The target is a DUF1858 domain-containing protein from an unclassified Hydrogenobaculum. Its site spans helices and loops, mixing hydrophobic and charged side chains.

Target sequence: MNAVRISMDMTLVELFSVVPESRNLLMNYGLNKLIEEDVLDVLGDKLSVHGLFKISCVPEEEKYEVWNKIVSLTS

Starting binder, a nanobody: QVQLQESGGGLVQPGGSLRLSCAASGSISSMLFMGWYRQPPGKQREWVATILRHGETVYADSVKGRFAISRDNAKNTVYLQMNDLKPEDTAVYYCNAVSLAGSSWGQGTQVTVSS

Backbone model:
């Protein structure tokens, strides 16, 4: 089994294809709004994880805490 | 909750241009994203374009290169510049704004492209 490599520069769709459980971790950081407005299909392959954190104004420390949880899902 | 009002719709010939405006009753600088949707006659509402909080823009493939979304935070207004209009662009166009508190929609403005 190949090691999964992820980065915040991946689009939301790319991340979800390799780490589906990451959806739950991003729900409170803007993803729920994309889903509620039915735009995940169109924005998800153009908006990066970094971009999602940016538009949601997530503080830097919290951003890395959430990201580390997502990375832990790959091991 | 912000109120939105679209304007600028009308009847144009194919190849023509229109500029739609979406005036907000309050500040738009804190919105996560704002966008334009359209509902063609007899069809479901479809996404057209989105502008993200920090200015990034994304477009539906059918309008890319012809339409441009922009905003003026000082005027609390979002625009849709529509160029090279085609009959299939005929629709009611709706503005949408999404914040952490919720979302708002305008009442729509009719665009008709008649050959």
């Amino acid at each position: 089994m190949n090691a999964v490599r992820i980065s915040m520069d991946m689009t939301l769709v790319e991340l979800f294809s390799v780490v589906p459980e990451s959806r739950n971790l991003l729900m409170n950081y803007g993803l729920n709004k994309l889903i509620e407005e039915d735009v995940l299909d169109v924005l998800g392959d153009k908006l990066s994880v970094h971009g999602l954190f940016k538009i949601s104004c997530v503080p830097e420390e919290e951003k890395y805490e959430v990201w580390n949880k997502i990375v832990s899902l790959t091991s | 909750q912000v109120q939105l009002q679209e304007s600028g719709g009308g009847l144009v010939q194919p190849g023509g241009s229109l500029r739609l405006s979406c005036a907000a009753s309050g500040s738009i600088s804190s919105m996560l994203f704002m966008g334009w949707y359209r509902q063609p006659p007899g069809k479901q509402r479809e996404w057209v374009a989105t502008i993200l909080r920090h200015g990034e823009t994304v477009y539906a493939d059918s309008v890319k290169g012809r339409f441009a979304i922009s905003r003026d935070n000082a005027k609390n207004t979002v625009y849709l510049q529509m160029n090279d209009l085609k009959p299939e662009d005929t629709a009611v166009y709706y503005c949408n704004a999404v914040s952490l508190a919720g979302s708002s929609w305008g009442q729509g403005t009719q665009v008709t492209v008649s050959s």

Every structure and effect here is computed, with no experimental confirmation. Numbering runs sequentially along each chain rather than by an antibody scheme. Each step alters the working design, meaning the best binder so far.

In the binder's CDR2 loop, Leu52 rests on target Ile55, and Arg53 on target Ile55 and Cys57. If we make L52K/R53I, do we lose affinity?

Prediction: Yes, affinity falls, so the starting design stays. The variant cannot be placed reliably. A charge beside hydrophobic Ile55 may be costly, but either swap could be responsible.

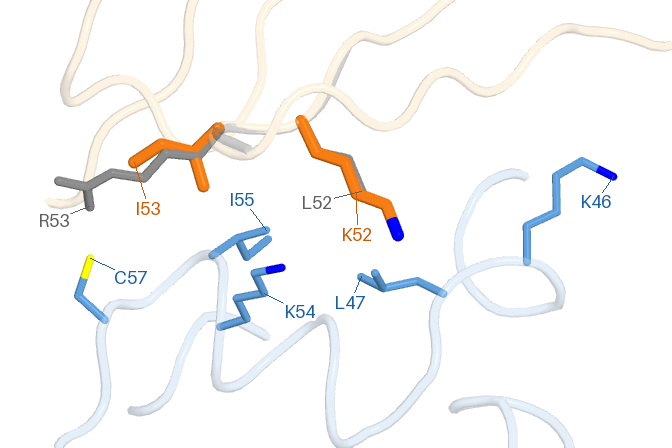
L52K/R53I laid onto the earlier pose near target Ile55 and Cys57, with old side chains gray, new ones orange and target residues blue. Dashes in these pictures mark polar contacts in a single prediction; the text follows the consensus of the predictions, so the two can differ.

Binder His54 lies against target Lys54 and hydrogen-bonds to its backbone. Is H54I worth synthesizing for tighter binding?

Prediction: Likely yes, and it joins the working design. Isoleucine gives up that bond but touches both Lys54 and Ile55 of the target, while binder Tyr37 gains a hydrogen bond to the backbone of target Glu37. The added nonpolar contact probably helps repay the loss.

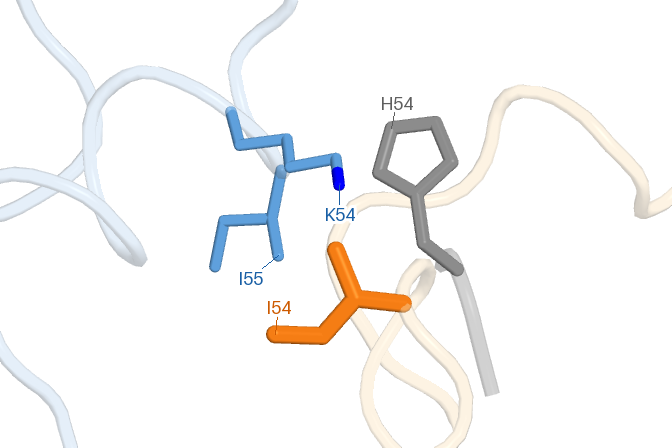
H54I beside target Lys54 and Ile55.

Binder Glu56 only grazes target Lys46. Is E56M an improvement over the working design?

Prediction: Yes, and it is carried forward. Methionine settles against Lys46, and binder Leu52 gains contact with target Leu43 and Leu47. A flexible, nonpolar side chain seems to suit the lysine's hydrocarbon stem.

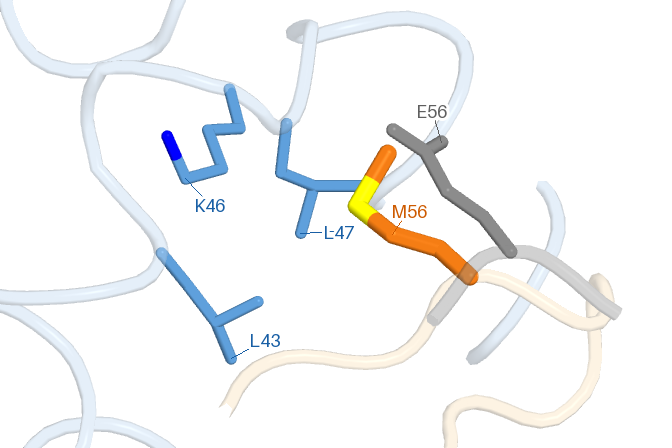
E56M near target Leu43, Lys46 and Leu47.

Binder Val58 sits against target Leu43 and Lys46. Would V58F leave binding unaffected?

Prediction: No, binding drops, and valine stays. Phenylalanine touches the same residues, but binder Leu52 parts from target Leu43, and binder Met56 from target Lys46. The ring may crowd its neighbours.

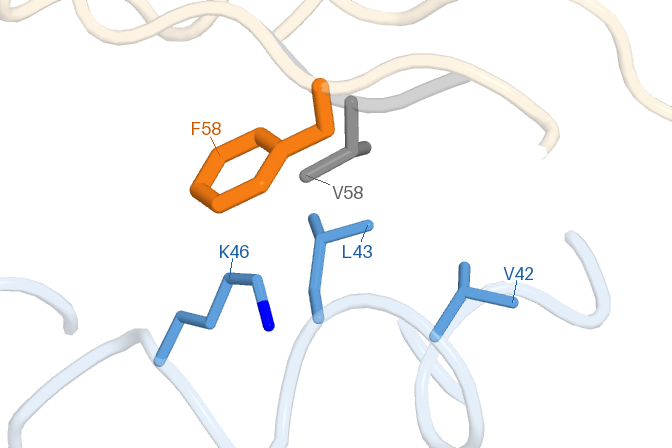
V58F beside target Val42, Leu43 and Lys46.

Binder Leu32, in CDR1, touches target Lys33 and Ile55, while binder Leu52 meets target Leu43, Leu47 and Ile55. Is L32F/L52Y worth a try?

Prediction: Probably not; binding falls sharply, and the pair is dropped. No dependable pose emerges. The rings may be too bulky for spaces that fit leucine, though their effects cannot be separated.

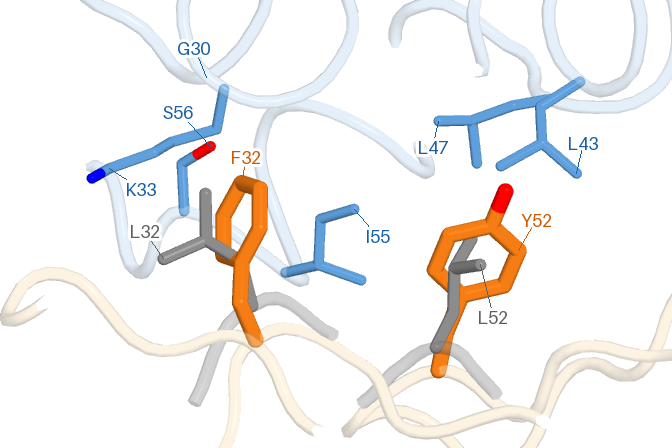
L32F/L52Y near target Lys33, Leu43, Leu47 and Ile55.

Binder Leu32 still touches target Lys33 and Ile55, and Gly102 in CDR3 brushes that lysine. How does L32M/G102T affect the thermodynamic favourability of binding?

Prediction: It goes up, and both swaps are kept. Met32 retains leucine's contacts and adds target Gly30 and Ser56, while Thr102 remains peripheral. Binder Arg53 gains a hydrogen bond to the backbone of target Lys54, and binder Leu100 meets target Ser56. Methionine's flexible reach is a plausible cause, but neither swap is tested alone.

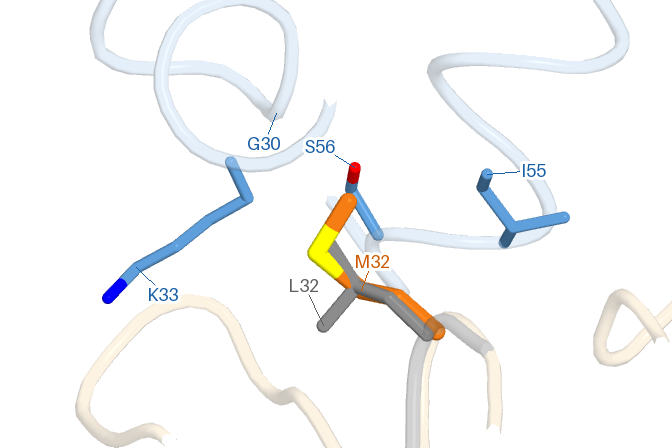
L32M among target Gly30, Lys33, Ile55 and Ser56.

Binder Leu52 rests on target Leu43 and Leu47, and binder Val98 on target Lys33 and Glu37. If we make L52D/V98A, do we lose affinity?

Prediction: Yes, a great deal, so neither swap is kept. Asp52 leaves the leucines for target Ile55, while Ala98 keeps valine's partners. Binder Met56 gains target Leu47, but binder Met32 and Trp47 lose target Ser56 and Val39, respectively. A carboxylate in a hydrophobic patch is probably costly, and the smaller alanine may contribute.

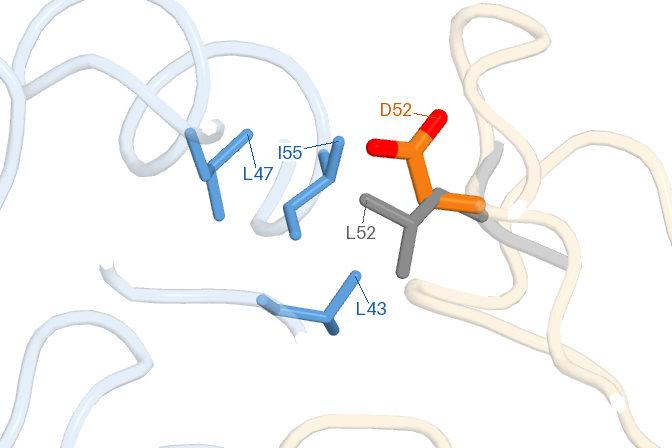
L52D near target Leu43, Leu47 and Ile55.

Binder Phe33 lies across target Lys33, Leu34 and Glu37, and binder Ser99 skims that lysine. Would F33Y/S99D leave binding unaffected?

Prediction: No, binding drops, and the working design stands. Tyr33 adds contact with target Val39 and a hydrogen bond to the backbone of target Lys33, while Asp99 stays marginal. Target Glu37 gains binder Trp105 but loses binder Asn96 and Val98. Either swap may unsettle CDR3.

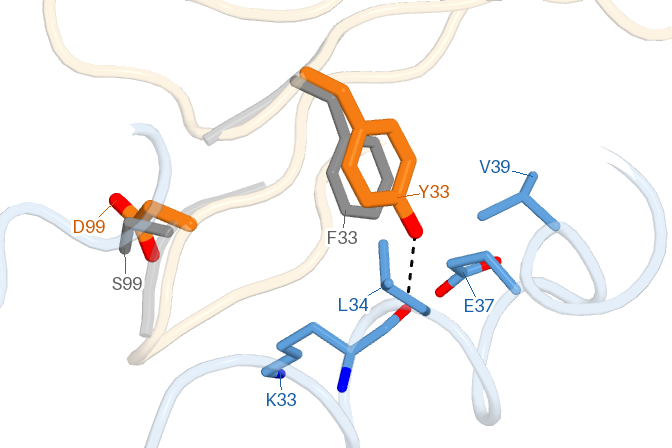
F33Y/S99D near target Lys33, Leu34, Glu37 and Val39.

With binder Phe33 still on target Lys33, Leu34 and Glu37, is F33W worth synthesizing for tighter binding?

Prediction: No, it probably binds worse and is set aside. Tryptophan keeps those partners and reaches target Val39, but binder Trp47 loses that valine and binder Leu100 loses target Ser56. The larger ring seems to gain contact at the expense of other residues.

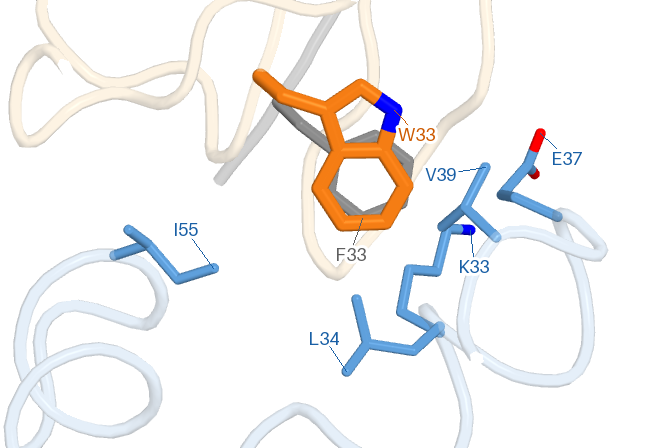
F33W beside target Lys33, Leu34, Glu37 and Val39.

Binder Met31 has no lasting target contact, whereas binder Val98 meets target Lys33 and Glu37. Does M31W/V98W improve on the working design?

Prediction: No, it is a large step backward and is discarded. The pose is too uncertain for contacts to explain why, although tryptophan may not fit where valine sits.

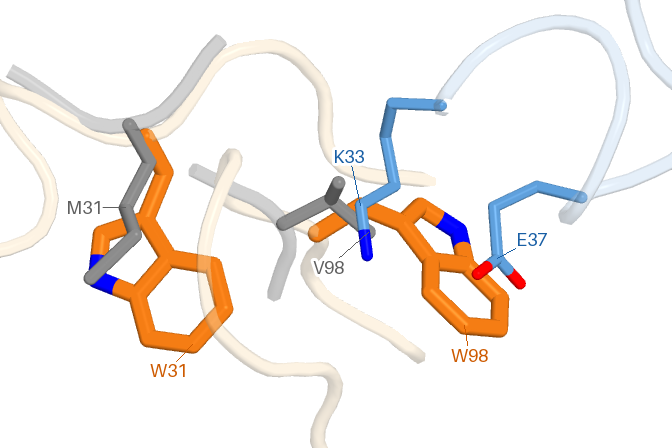
M31W/V98W with target Lys33 and Glu37.

Consider F33I, which puts a branched aliphatic side chain where the binder's ring meets target Lys33, Leu34 and Glu37. Is it worth making?

Prediction: Probably not; binding falls, so phenylalanine stays. Isoleucine no longer reaches Glu37, which also loses its hydrogen bonds from binder Asn96 and Ser103, though binder Met56 gains target Leu47. Since tryptophan also fares worse, phenylalanine's size and shape appear to suit this spot.

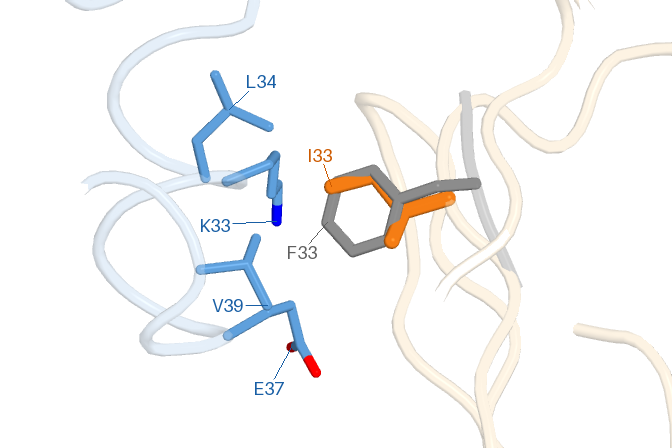
F33I near target Lys33, Leu34 and Glu37.

Binder Val58 now nestles against target Val42 and Leu43. How does V58H affect the favourability of binding?

Prediction: It goes down steeply, and valine is retained. Histidine touches target Leu43 and Lys46, while binder Leu52 loses Leu43 and binder Met32 loses target Ser56. As with phenylalanine here, a ring seems to disturb nearby packing, and histidine's polarity may add to the cost.

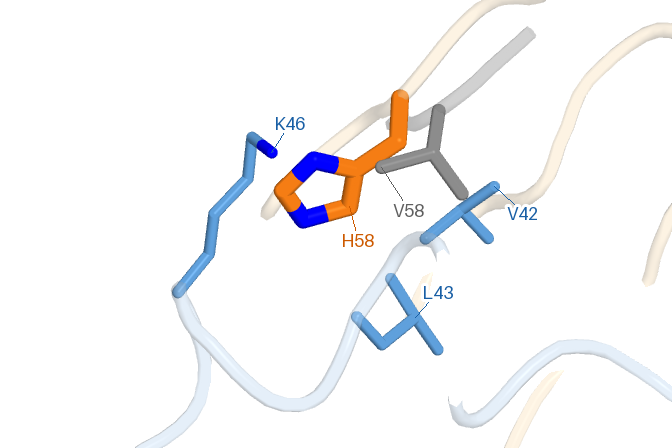
V58H beside target Val42, Leu43 and Lys46.

Binder Ser99 hardly reaches target Lys33, and binder Leu100 leans on target Ser56. If we make S99W/L100Y, do we lose affinity?

Prediction: Yes, affinity falls, and both are left behind. Trp99 stays peripheral, Tyr100 hydrogen-bonds to the backbone of target Asn28, and binder Met56 gains target Leu47. Binder Asn96 and Ser103 lose their bonds to target Glu37, suggesting that the added bulk shifts CDR3.

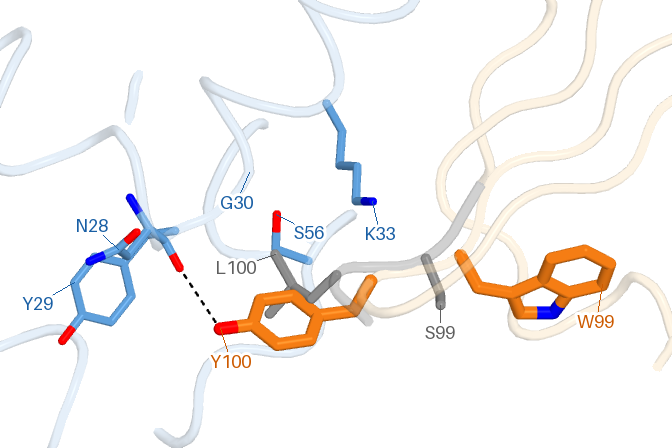
S99W/L100Y near target Asn28, Lys33 and Ser56.

Binder Asn96 hydrogen-bonds to target Glu37. Is N96A worth synthesizing for tighter binding?

Prediction: Probably not; binding looks about the same, so asparagine stays. Alanine makes no stable target contact, and binder Met32 slips off target Ser56. The hydrogen bond appears dispensable, perhaps because it does little more than replace one to water.

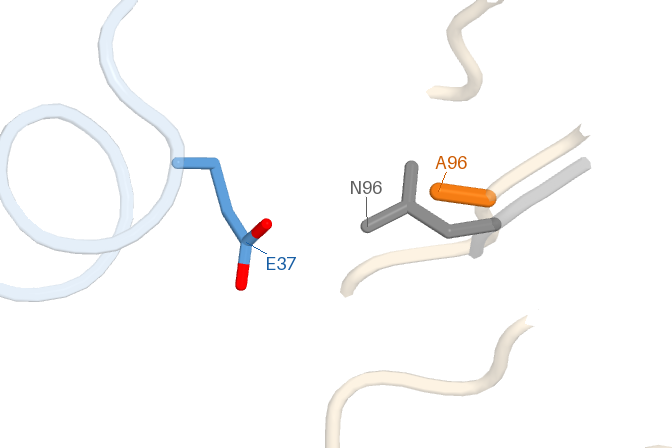
N96A near target Glu37.

Binder Arg53 contacts target Ile55 and Cys57 and hydrogen-bonds to the backbone of target Lys54. Is R53K an improvement?

Prediction: No, it is on par, and arginine remains. Lysine keeps the packing without the bond, and binder Met32 loses target Ser56. The long hydrocarbon stem common to both side chains may be what matters.

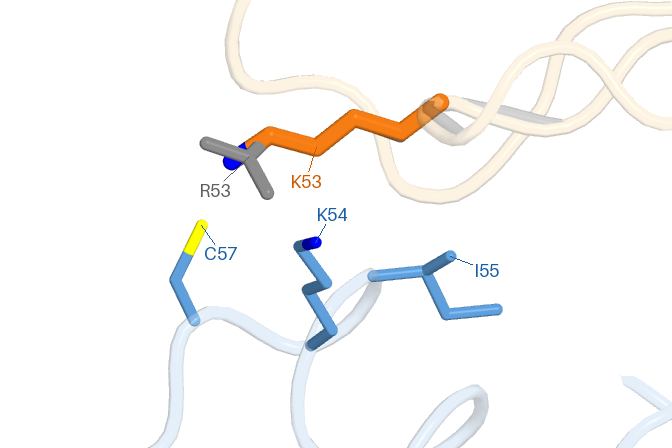
R53K beside target Lys54, Ile55 and Cys57.

Binder Leu100 rests on target Ser56. Would L100M leave binding unaffected?

Prediction: Yes, essentially, so leucine stays. Methionine adds contact with target Tyr29 and Gly30, while binder Asn96 loses its bond to target Glu37. The contacts do not explain why the wider reach brings no gain.

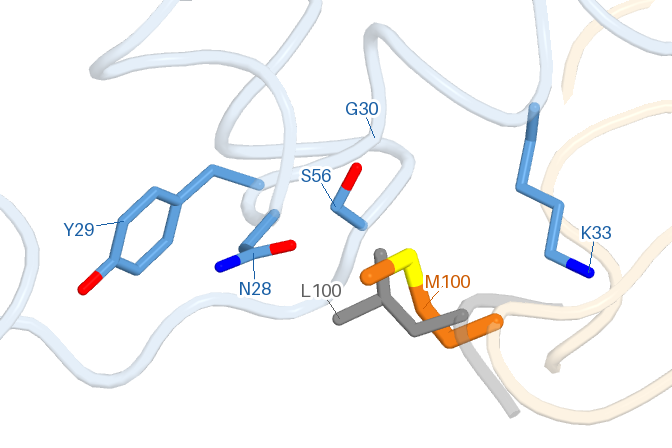
L100M near target Tyr29, Gly30 and Ser56.

The best design overall carries L32M/H54I/E56M/G102T. It is predicted to bind far better than the start, with moderate confidence in its modelled interface.

Final sequence: QVQLQESGGGLVQPGGSLRLSCAASGSISSMMFMGWYRQPPGKQREWVATILRIGMTVYADSVKGRFAISRDNAKNTVYLQMNDLKPEDTAVYYCNAVSLATSSWGQGTQVTVSS

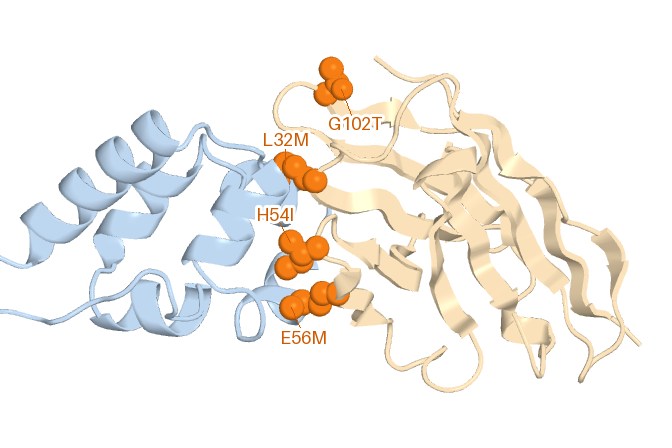
The whole final complex, with the target pale blue, the binder pale orange and side chains that differ from the start as orange spheres.

What does this target want from a binder? The predictions favor nonpolar, non-aromatic side chains through much of CDR2: Leu52 on target Leu43 and Leu47, Ile54 on target Lys54 and Ile55, Met56 along target Lys46, and a compact Val58 by target Val42 and Leu43. Arginine or lysine serves at binder position 53.

In CDR1 they favor Phe33 against the helix bearing target Lys33 and Glu37, beside a flexible Met32, tested only together with Thr102. Binder Tyr37, Trp47, Val98 and Ser103 fill out the modelled interface, while position 96 tolerates alanine and position 100 methionine. The predictions argue against rings at binder position 58 and against enlarging or shrinking Phe33. Less certainly, because those swaps come in pairs, they also disfavor charge or a ring at position 52 and large changes in size at position 98.